Biochemist: The target is Mod(Mdg4)-h53.6 from the Culex pipiens complex, possibly a single domain: MWYERELQFIENRRGGFSLKYRGYLFTTERRYNNTVNWVCNKNSNSKLRCPARCVTQGNRMIKFGKRRHNHGAVYGVVAKLPVEK

The starting binder is this antibody Fv: VH: DVQLQESGPSLVKPSQTLSLTCSVTGDSIKFKAWSWIRKFPGNRLEYMGYVLFSYNKHYNPSLKSRISITRDTSKNQYYLDLNSVTTEDTATYYCANNNLDYWGQGTLVTVSA VL: DIVLTQSPATLSVTPGNSVSLSCRASQSVGNFFHWYQQKSHESPRLLIKAASTRMSGIPSRFSGSGSGTDFTLSINSVETEDFGMYFCQQSISQNLTFGGGTKLEIK

Backbone model:
Amino acid sequence: MWYERELQFIENRRGGFSLKYRGYLFTTERRYNNTVNWVCNKNSNSKLRCPARCVTQGNRMIKFGKRRHNHGAVYGVVAKLPVEK
Amino acid sequence: DVQLQESGPSLVKPSQTLSLTCSVTGDSIKFKAWSWIRKFPGNRLEYMGYVLFSYNKHYNPSLKSRISITRDTSKNQYYLDLNSVTTEDTATYYCANNNLDYWGQGTLVTVSA
Amino acid sequence: DIVLTQSPATLSVTPGNSVSLSCRASQSVGNFFHWYQQKSHESPRLLIKAASTRMSGIPSRFSGSGSGTDFTLSINSVETEDFGMYFCQQSISQNLTFGGGTKLEIK
Repeated sequence: MWYERELQFIENRRGGFSLKYRGYLFTTERRYNNTVNWVCNKNSNSKLRCPARCVTQGNRMIKFGKRRHNHGAVYGVVAKLPVEK
Repeated sequence: DVQLQESGPSLVKPSQTLSLTCSVTGDSIKFKAWSWIRKFPGNRLEYMGYVLFSYNKHYNPSLKSRISITRDTSKNQYYLDLNSVTTEDTATYYCANNNLDYWGQGTLVTVSA
Repeated sequence: DIVLTQSPATLSVTPGNSVSLSCRASQSVGNFFHWYQQKSHESPRLLIKAASTRMSGIPSRFSGSGSGTDFTLSINSVETEDFGMYFCQQSISQNLTFGGGTKLEIK
């Protein structure tokens, strides 16, 4: 369920942060004391409404939601994300 | 490949602040977390904590009130400050990446009057 | 804190023989568990990640096994360059902890 991964985080122009993982970008949906719930940045795209979500704990632990990305990766050299089964 | 190098004083007096710098080459520190670890005489390793950005950092609870880990992404450096040191803080200090698979060479810091 | 207990504290071995090093966790760490080697005057080197995955460049005579609370590092046919300290480490918690180490020395 939980995976240990090397996670990368990108500062947005507004001072918020995105999670970058294997060619997908996620924006913060909700923060808790030790965890962050993320949703794909294409969730706000009115045509895509990508439902993919994940949760991170600290800087290295990630748990993937059951719904898949409905689009391809956006950053060329990064491998595709696993899907929680 | 990533290289890390610790720098700072080798001798610090009790009650002072121990301040170390880790210089990172071969990768940007901007997008990942970076760690400090120390090894005491007698071969005990202690994870001190990591820094990524202001709300994504961790400090070992045993050091919580004394430790600060900060970074300067423009210099690609990150820092350890340990306040109110005692002789029990004498150790070899290492910086390392998040996965702990790249380590600096280590720097011995002796706390002595 | 998750305490990692390594045994034995010291292990004397004649080169060519095989050894096993033990690490026991005070609570389950799953496979968020790693082995390091540290030779004199060197920094720690990650040998095995995720209990059993050998890092690139680590000789095949090193292998890791176990899950949960009981872990073993095996070294088949110990070579002279293998002598030094071995540490286990858990990463299931943000407060990473290391075992006390096993010194592997020539018999």

Where do they meet?

Structural biologist: Mostly along the target's strands. The heavy chain (HC) covers E6 to I10, F17, R31, N59 and R60; the light chain (LC) meets Y3, E4, G58 and M61. Numbering is sequential along each chain, and residues without HC or LC belong to the target. All structures and binding effects here are computed, not measured.

Biochemist: Which direction does binding move in round one, with HC L52F and HC Y55R?

Structural biologist: HC L52 rests on F9, while HC Y55 touches F17 and hydrogen-bonds to R31. Predicted binding falls sharply. There is no reliable pose to explain why.

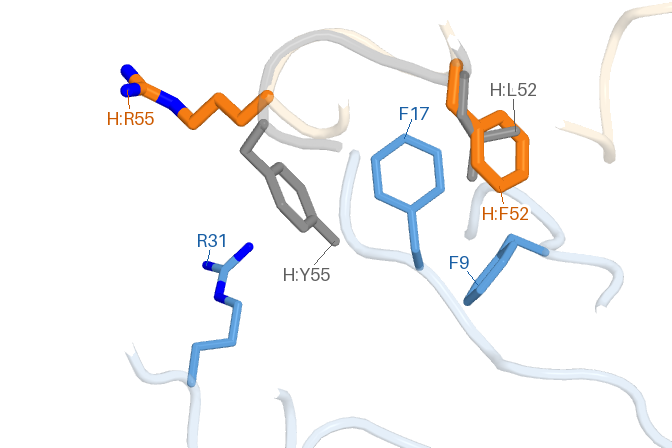
HC L52F and HC Y55R overlaid on the earlier pose near F9, F17 and R31, with old side chains gray, new ones orange and target residues blue. Dashes in these pictures mark polar contacts in a single prediction; the description keeps to bonds found in a majority of the models.

Biochemist: Would I regret ordering HC Y50W with HC N98S?

Structural biologist: HC Y50 lies against N59, and HC N98 hydrogen-bonds to N59 and R60. No, predicted binding improves, so this becomes the parent sequence for further mutations. The tryptophan spans G58 and N59, the serine touches R60, and LC S91 gains a backbone hydrogen bond to R60, though HC Y55 loses R31. The broader ring may help, but neither mutation is tested alone.

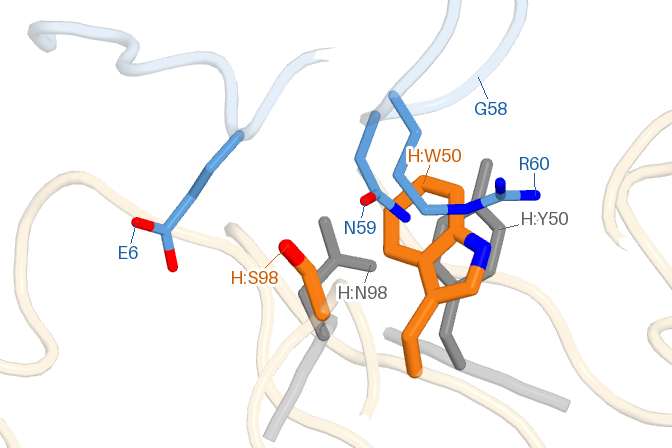
HC Y50W and HC N98S near G58, N59 and R60.

Biochemist: Rank HC W50T plus HC F53Y against that parent sequence.

Structural biologist: HC W50 covers G58 and N59; HC F53 touches F9, E11 and F17. The parent sequence is predicted to bind far more strongly. The variant's placement is too uncertain to interpret.

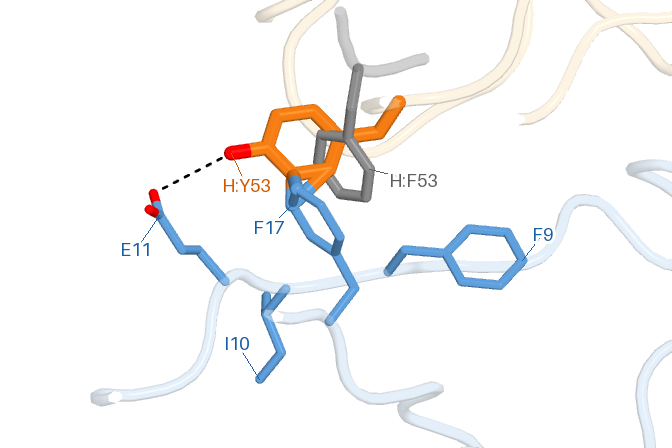
HC F53Y near F9, I10, E11 and F17.

Biochemist: Which way does binding go with HC F31T?

Structural biologist: HC F31, in CDR-H1, touches I10 and pairs backbones with F9. Predicted binding stays flat, and the parent sequence stands. Threonine keeps the pairing and hydrogen-bonds to Q8, perhaps offsetting the lost I10 contact.

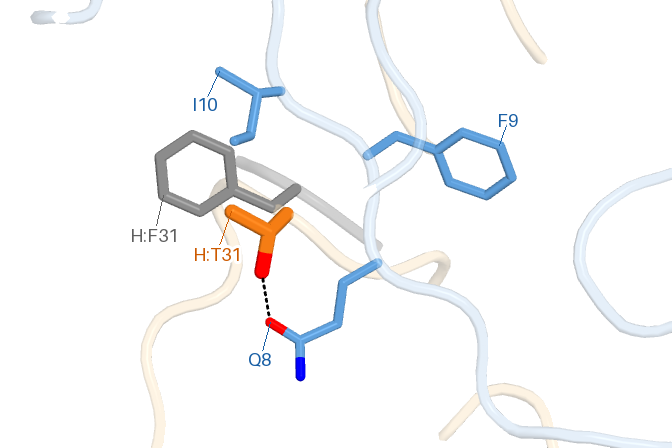
HC F31T beside Q8, F9 and I10.

Biochemist: Would I regret combining HC F31T with HC N99L?

Structural biologist: HC F31 again meets F9 and I10; HC N99, in CDR-H3, touches E6. No, modelled binding improves, and both are kept. Threonine behaves as before, while leucine lies across E4, R5, E6 and R60. Since HC F31T alone is neutral, leucine probably supplies the gain, perhaps by covering the nonpolar parts of those charged residues.

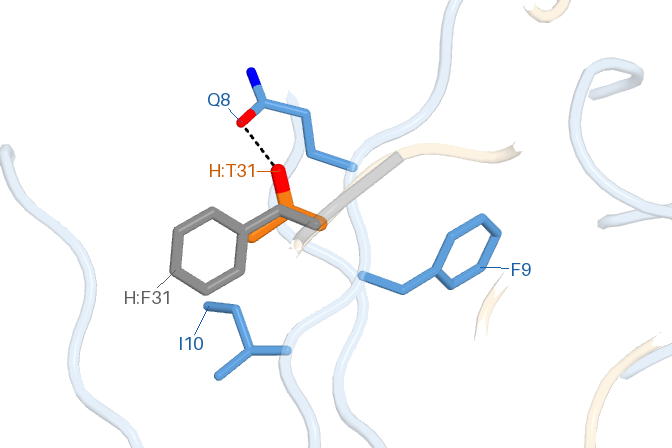
HC F31T with Q8, F9 and I10.

Biochemist: Which binds more strongly, HC N56F or the updated parent sequence?

Structural biologist: HC N56, in CDR-H2, only grazes F17. The variant is predicted to be stronger and carries forward. Phenylalanine settles against F9 and F17, which suggests better burial of this aromatic patch.

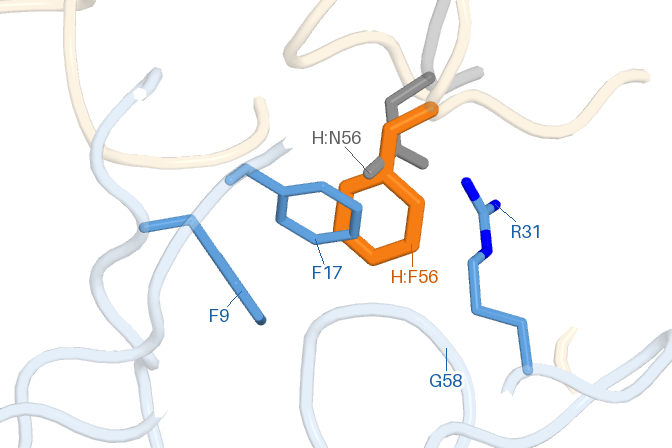
HC N56F near F9, F17, R31 and G58.

Biochemist: Where does HC A33G take binding?

Structural biologist: HC A33 sits against N59. Nowhere, by prediction, so alanine stays. Glycine hardly reaches N59, implying that the methyl group contributes little.

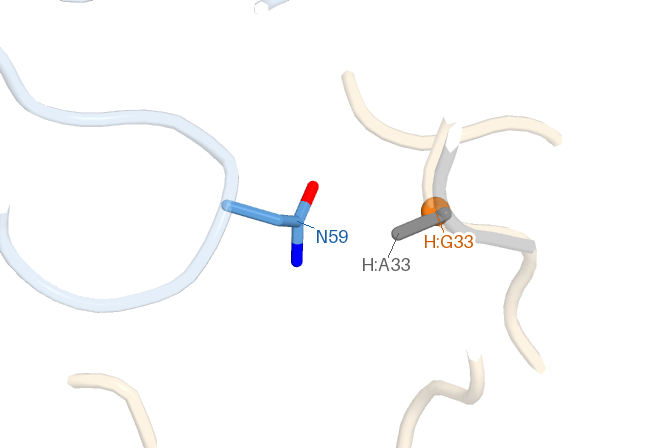
HC A33G beside N59.

Biochemist: Is HC F53Y with LC L96Q an order I'd regret?

Structural biologist: HC F53 now contacts F9, I10, E11 and F17; LC L96 just brushes R60. Probably; predicted binding weakens. Tyrosine hydrogen-bonds to the F9 and E11 backbones, and glutamine to R60, but HC L99 loses E4 and LC S91 loses its R60 bond. The new bonds may not repay the cost of stripping water from polar groups.

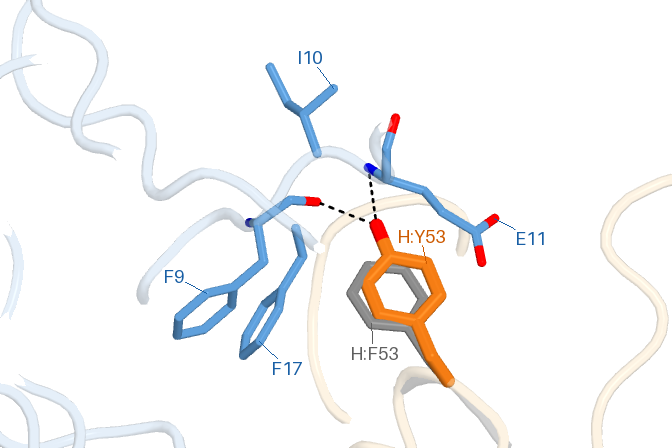
HC F53Y among F9, I10, E11 and F17.

Biochemist: How does round nine, HC K32I plus HC F53R, rank?

Structural biologist: HC K32 touches Q8 and forms a salt bridge with E6; HC F53 covers F9 to E11 and F17. The parent sequence is far stronger in the predictions. Isoleucine touches E6 without a charge, while arginine pairs with E11 but leaves F9 and I10. Either loss could outweigh the new salt bridge.

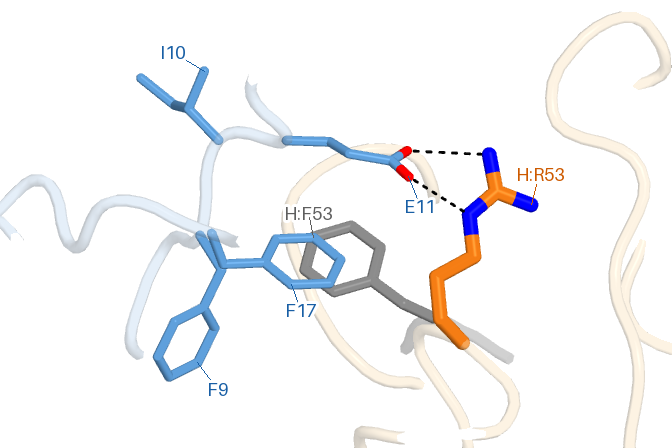
HC F53R near F9, I10, E11 and F17.

Biochemist: Which direction does binding move with HC W50K and HC F56I?

Structural biologist: HC W50 rests on G58 and N59, HC F56 on F9 and F17. Steeply downward, as modelled. Lysine hydrogen-bonds to N59 but brings positive charge near R60, and isoleucine loses F9. Repulsion and reduced packing are both plausible causes.

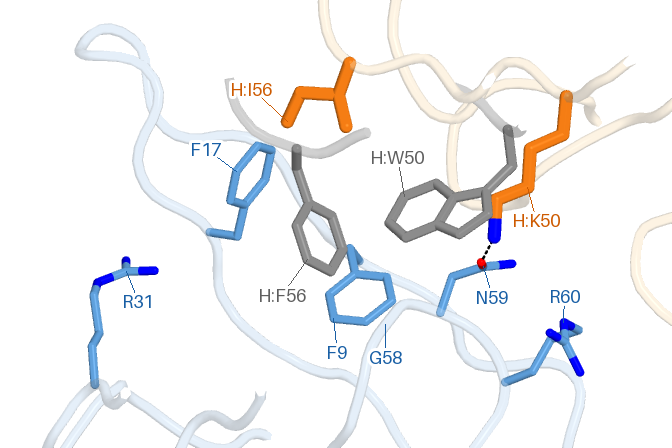
HC W50K and HC F56I near F9, F17, N59 and R60.

Biochemist: Would I regret HC T31I with HC A33F?

Structural biologist: HC T31 hydrogen-bonds to Q8 and the F9 backbone; HC A33 touches N59. Very likely; computed binding is far worse. Isoleucine gives up the Q8 bond. Phenylalanine reaches L7 and F9, but HC F53 loses I10 and HC F56 loses F9, so the added bulk may displace neighbouring rings.

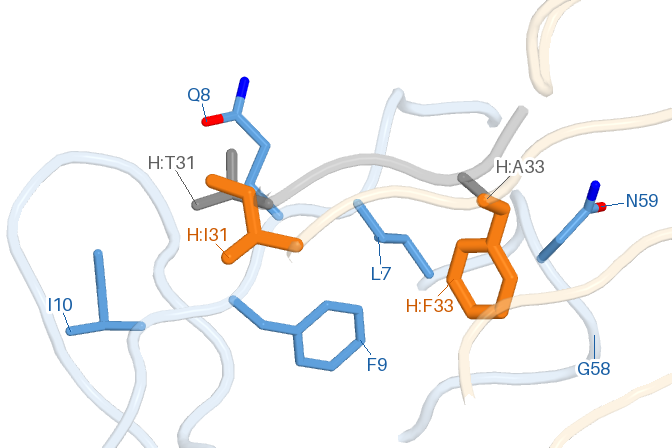
HC T31I and HC A33F near L7, Q8, F9 and N59.

Biochemist: Rank HC F53I plus HC N97R against the parent sequence.

Structural biologist: HC F53 spans F9 to E11 and F17, and HC N97 hydrogen-bonds to E6. The parent sequence is expected to bind more strongly. Arginine forms a salt bridge with E6, but isoleucine retains only F17. Lost packing may again outweigh a charge pair.

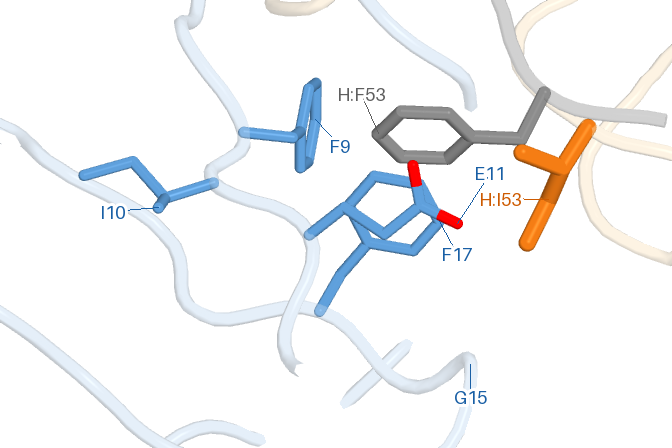
HC F53I near F9, I10, E11 and F17.

Biochemist: Which way do HC L52Y and LC L96I move binding?

Structural biologist: HC L52 lies on F9, and LC L96 skims R60. Downward, in the predictions. Tyrosine hydrogen-bonds to the F9 backbone and isoleucine meets R60, yet HC T31 and HC K32 lose contacts with Q8. A disturbed CDR-H1 might be responsible.

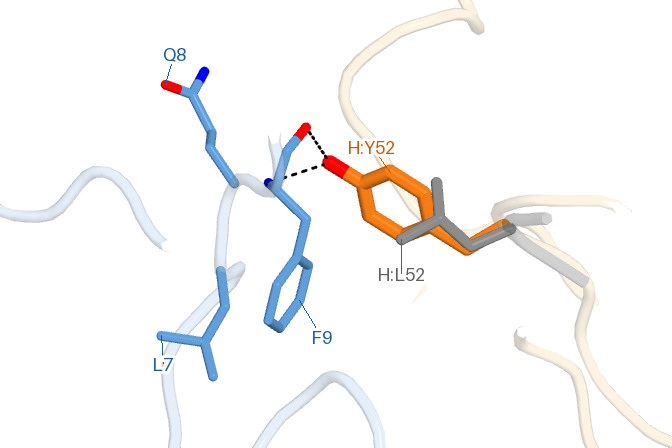
HC L52Y beside L7, Q8 and F9.

Biochemist: Any regrets if I order HC S98G?

Structural biologist: In the current parent sequence, HC S98 hydrogen-bonds to N59. Not really; predicted binding is about the same, and serine stays. Glycine makes only faint contact with N59 and R60, so that bond seems dispensable.

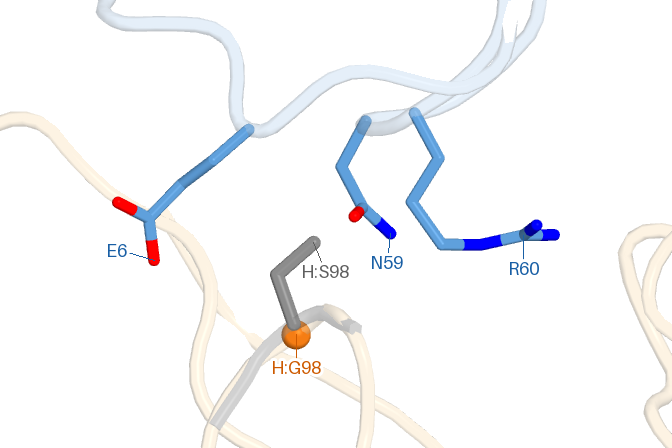
HC S98G near E6, N59 and R60.

Biochemist: Which is stronger, HC A33Y with HC F53L or the parent sequence?

Structural biologist: HC A33 meets N59; HC F53 lies over F9 to E11 and F17. Predicted binding favors the parent sequence. Tyrosine adds L7 and F9, but leucine holds only F17, and HC F56 loses F9. Crowding, the missing phenyl ring, or both could explain it.

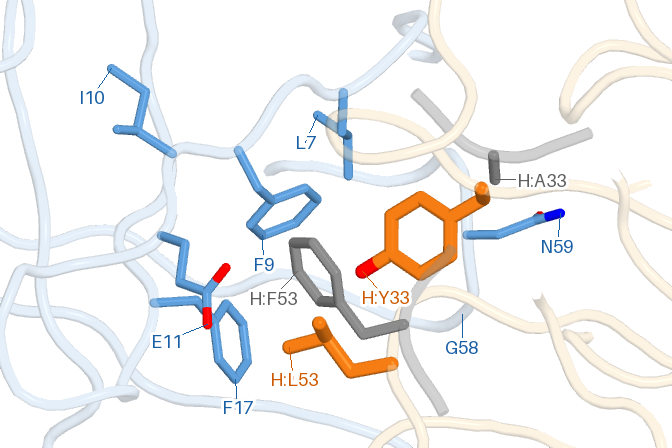
HC A33Y and HC F53L near L7, F9, F17 and N59.

Biochemist: Which design is best overall?

Structural biologist: The one from round six, predicted to bind far better than the start, with a confidently modelled interface. It carries HC F31T, HC Y50W, HC N56F, HC N98S and HC N99L: VH: DVQLQESGPSLVKPSQTLSLTCSVTGDSIKTKAWSWIRKFPGNRLEYMGWVLFSYFKHYNPSLKSRISITRDTSKNQYYLDLNSVTTEDTATYYCANSLLDYWGQGTLVTVSA VL: DIVLTQSPATLSVTPGNSVSLSCRASQSVGNFFHWYQQKSHESPRLLIKAASTRMSGIPSRFSGSGSGTDFTLSINSVETEDFGMYFCQQSISQNLTFGGGTKLEIK

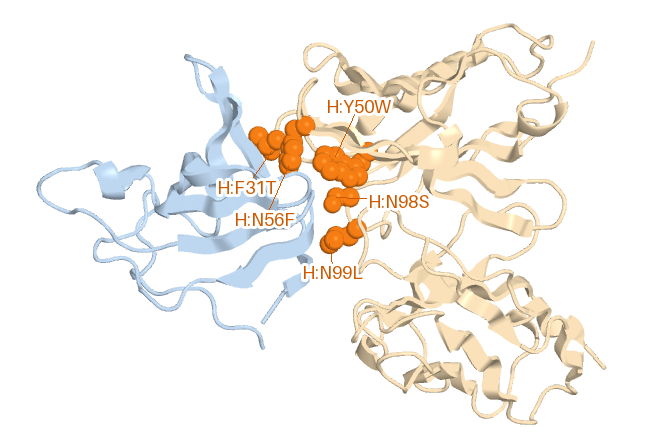
The final complex, with the target pale blue, the binder pale orange and mutated side chains as orange spheres.

Biochemist: So what does this target want from a binder?

Structural biologist: The predictions favor aromatic cover over F9 and F17 from HC F53 and HC F56, with HC L52 alongside, and a hydrophobic HC L99 against E4 to E6 and R60. HC F56 and HC L99 have the clearest support; the broad HC W50 ring over G58 and N59 is favored as part of a pair.

Polar contacts surround that packing: HC T31 pairs with the F9 backbone, HC K32 and HC N97 engage E6, and LC H34 and LC S91 hydrogen-bond to E4. Small side chains suffice at HC 33 and HC 98.

The predictions disfavor variants with large rings at HC 33 or HC 52, positive charge at HC 50 near R60, or a replacement for HC F53, though each warning comes from paired mutations. Extra hydrogen bonds and salt bridges bring no predicted gain here when they come at the expense of the existing packing.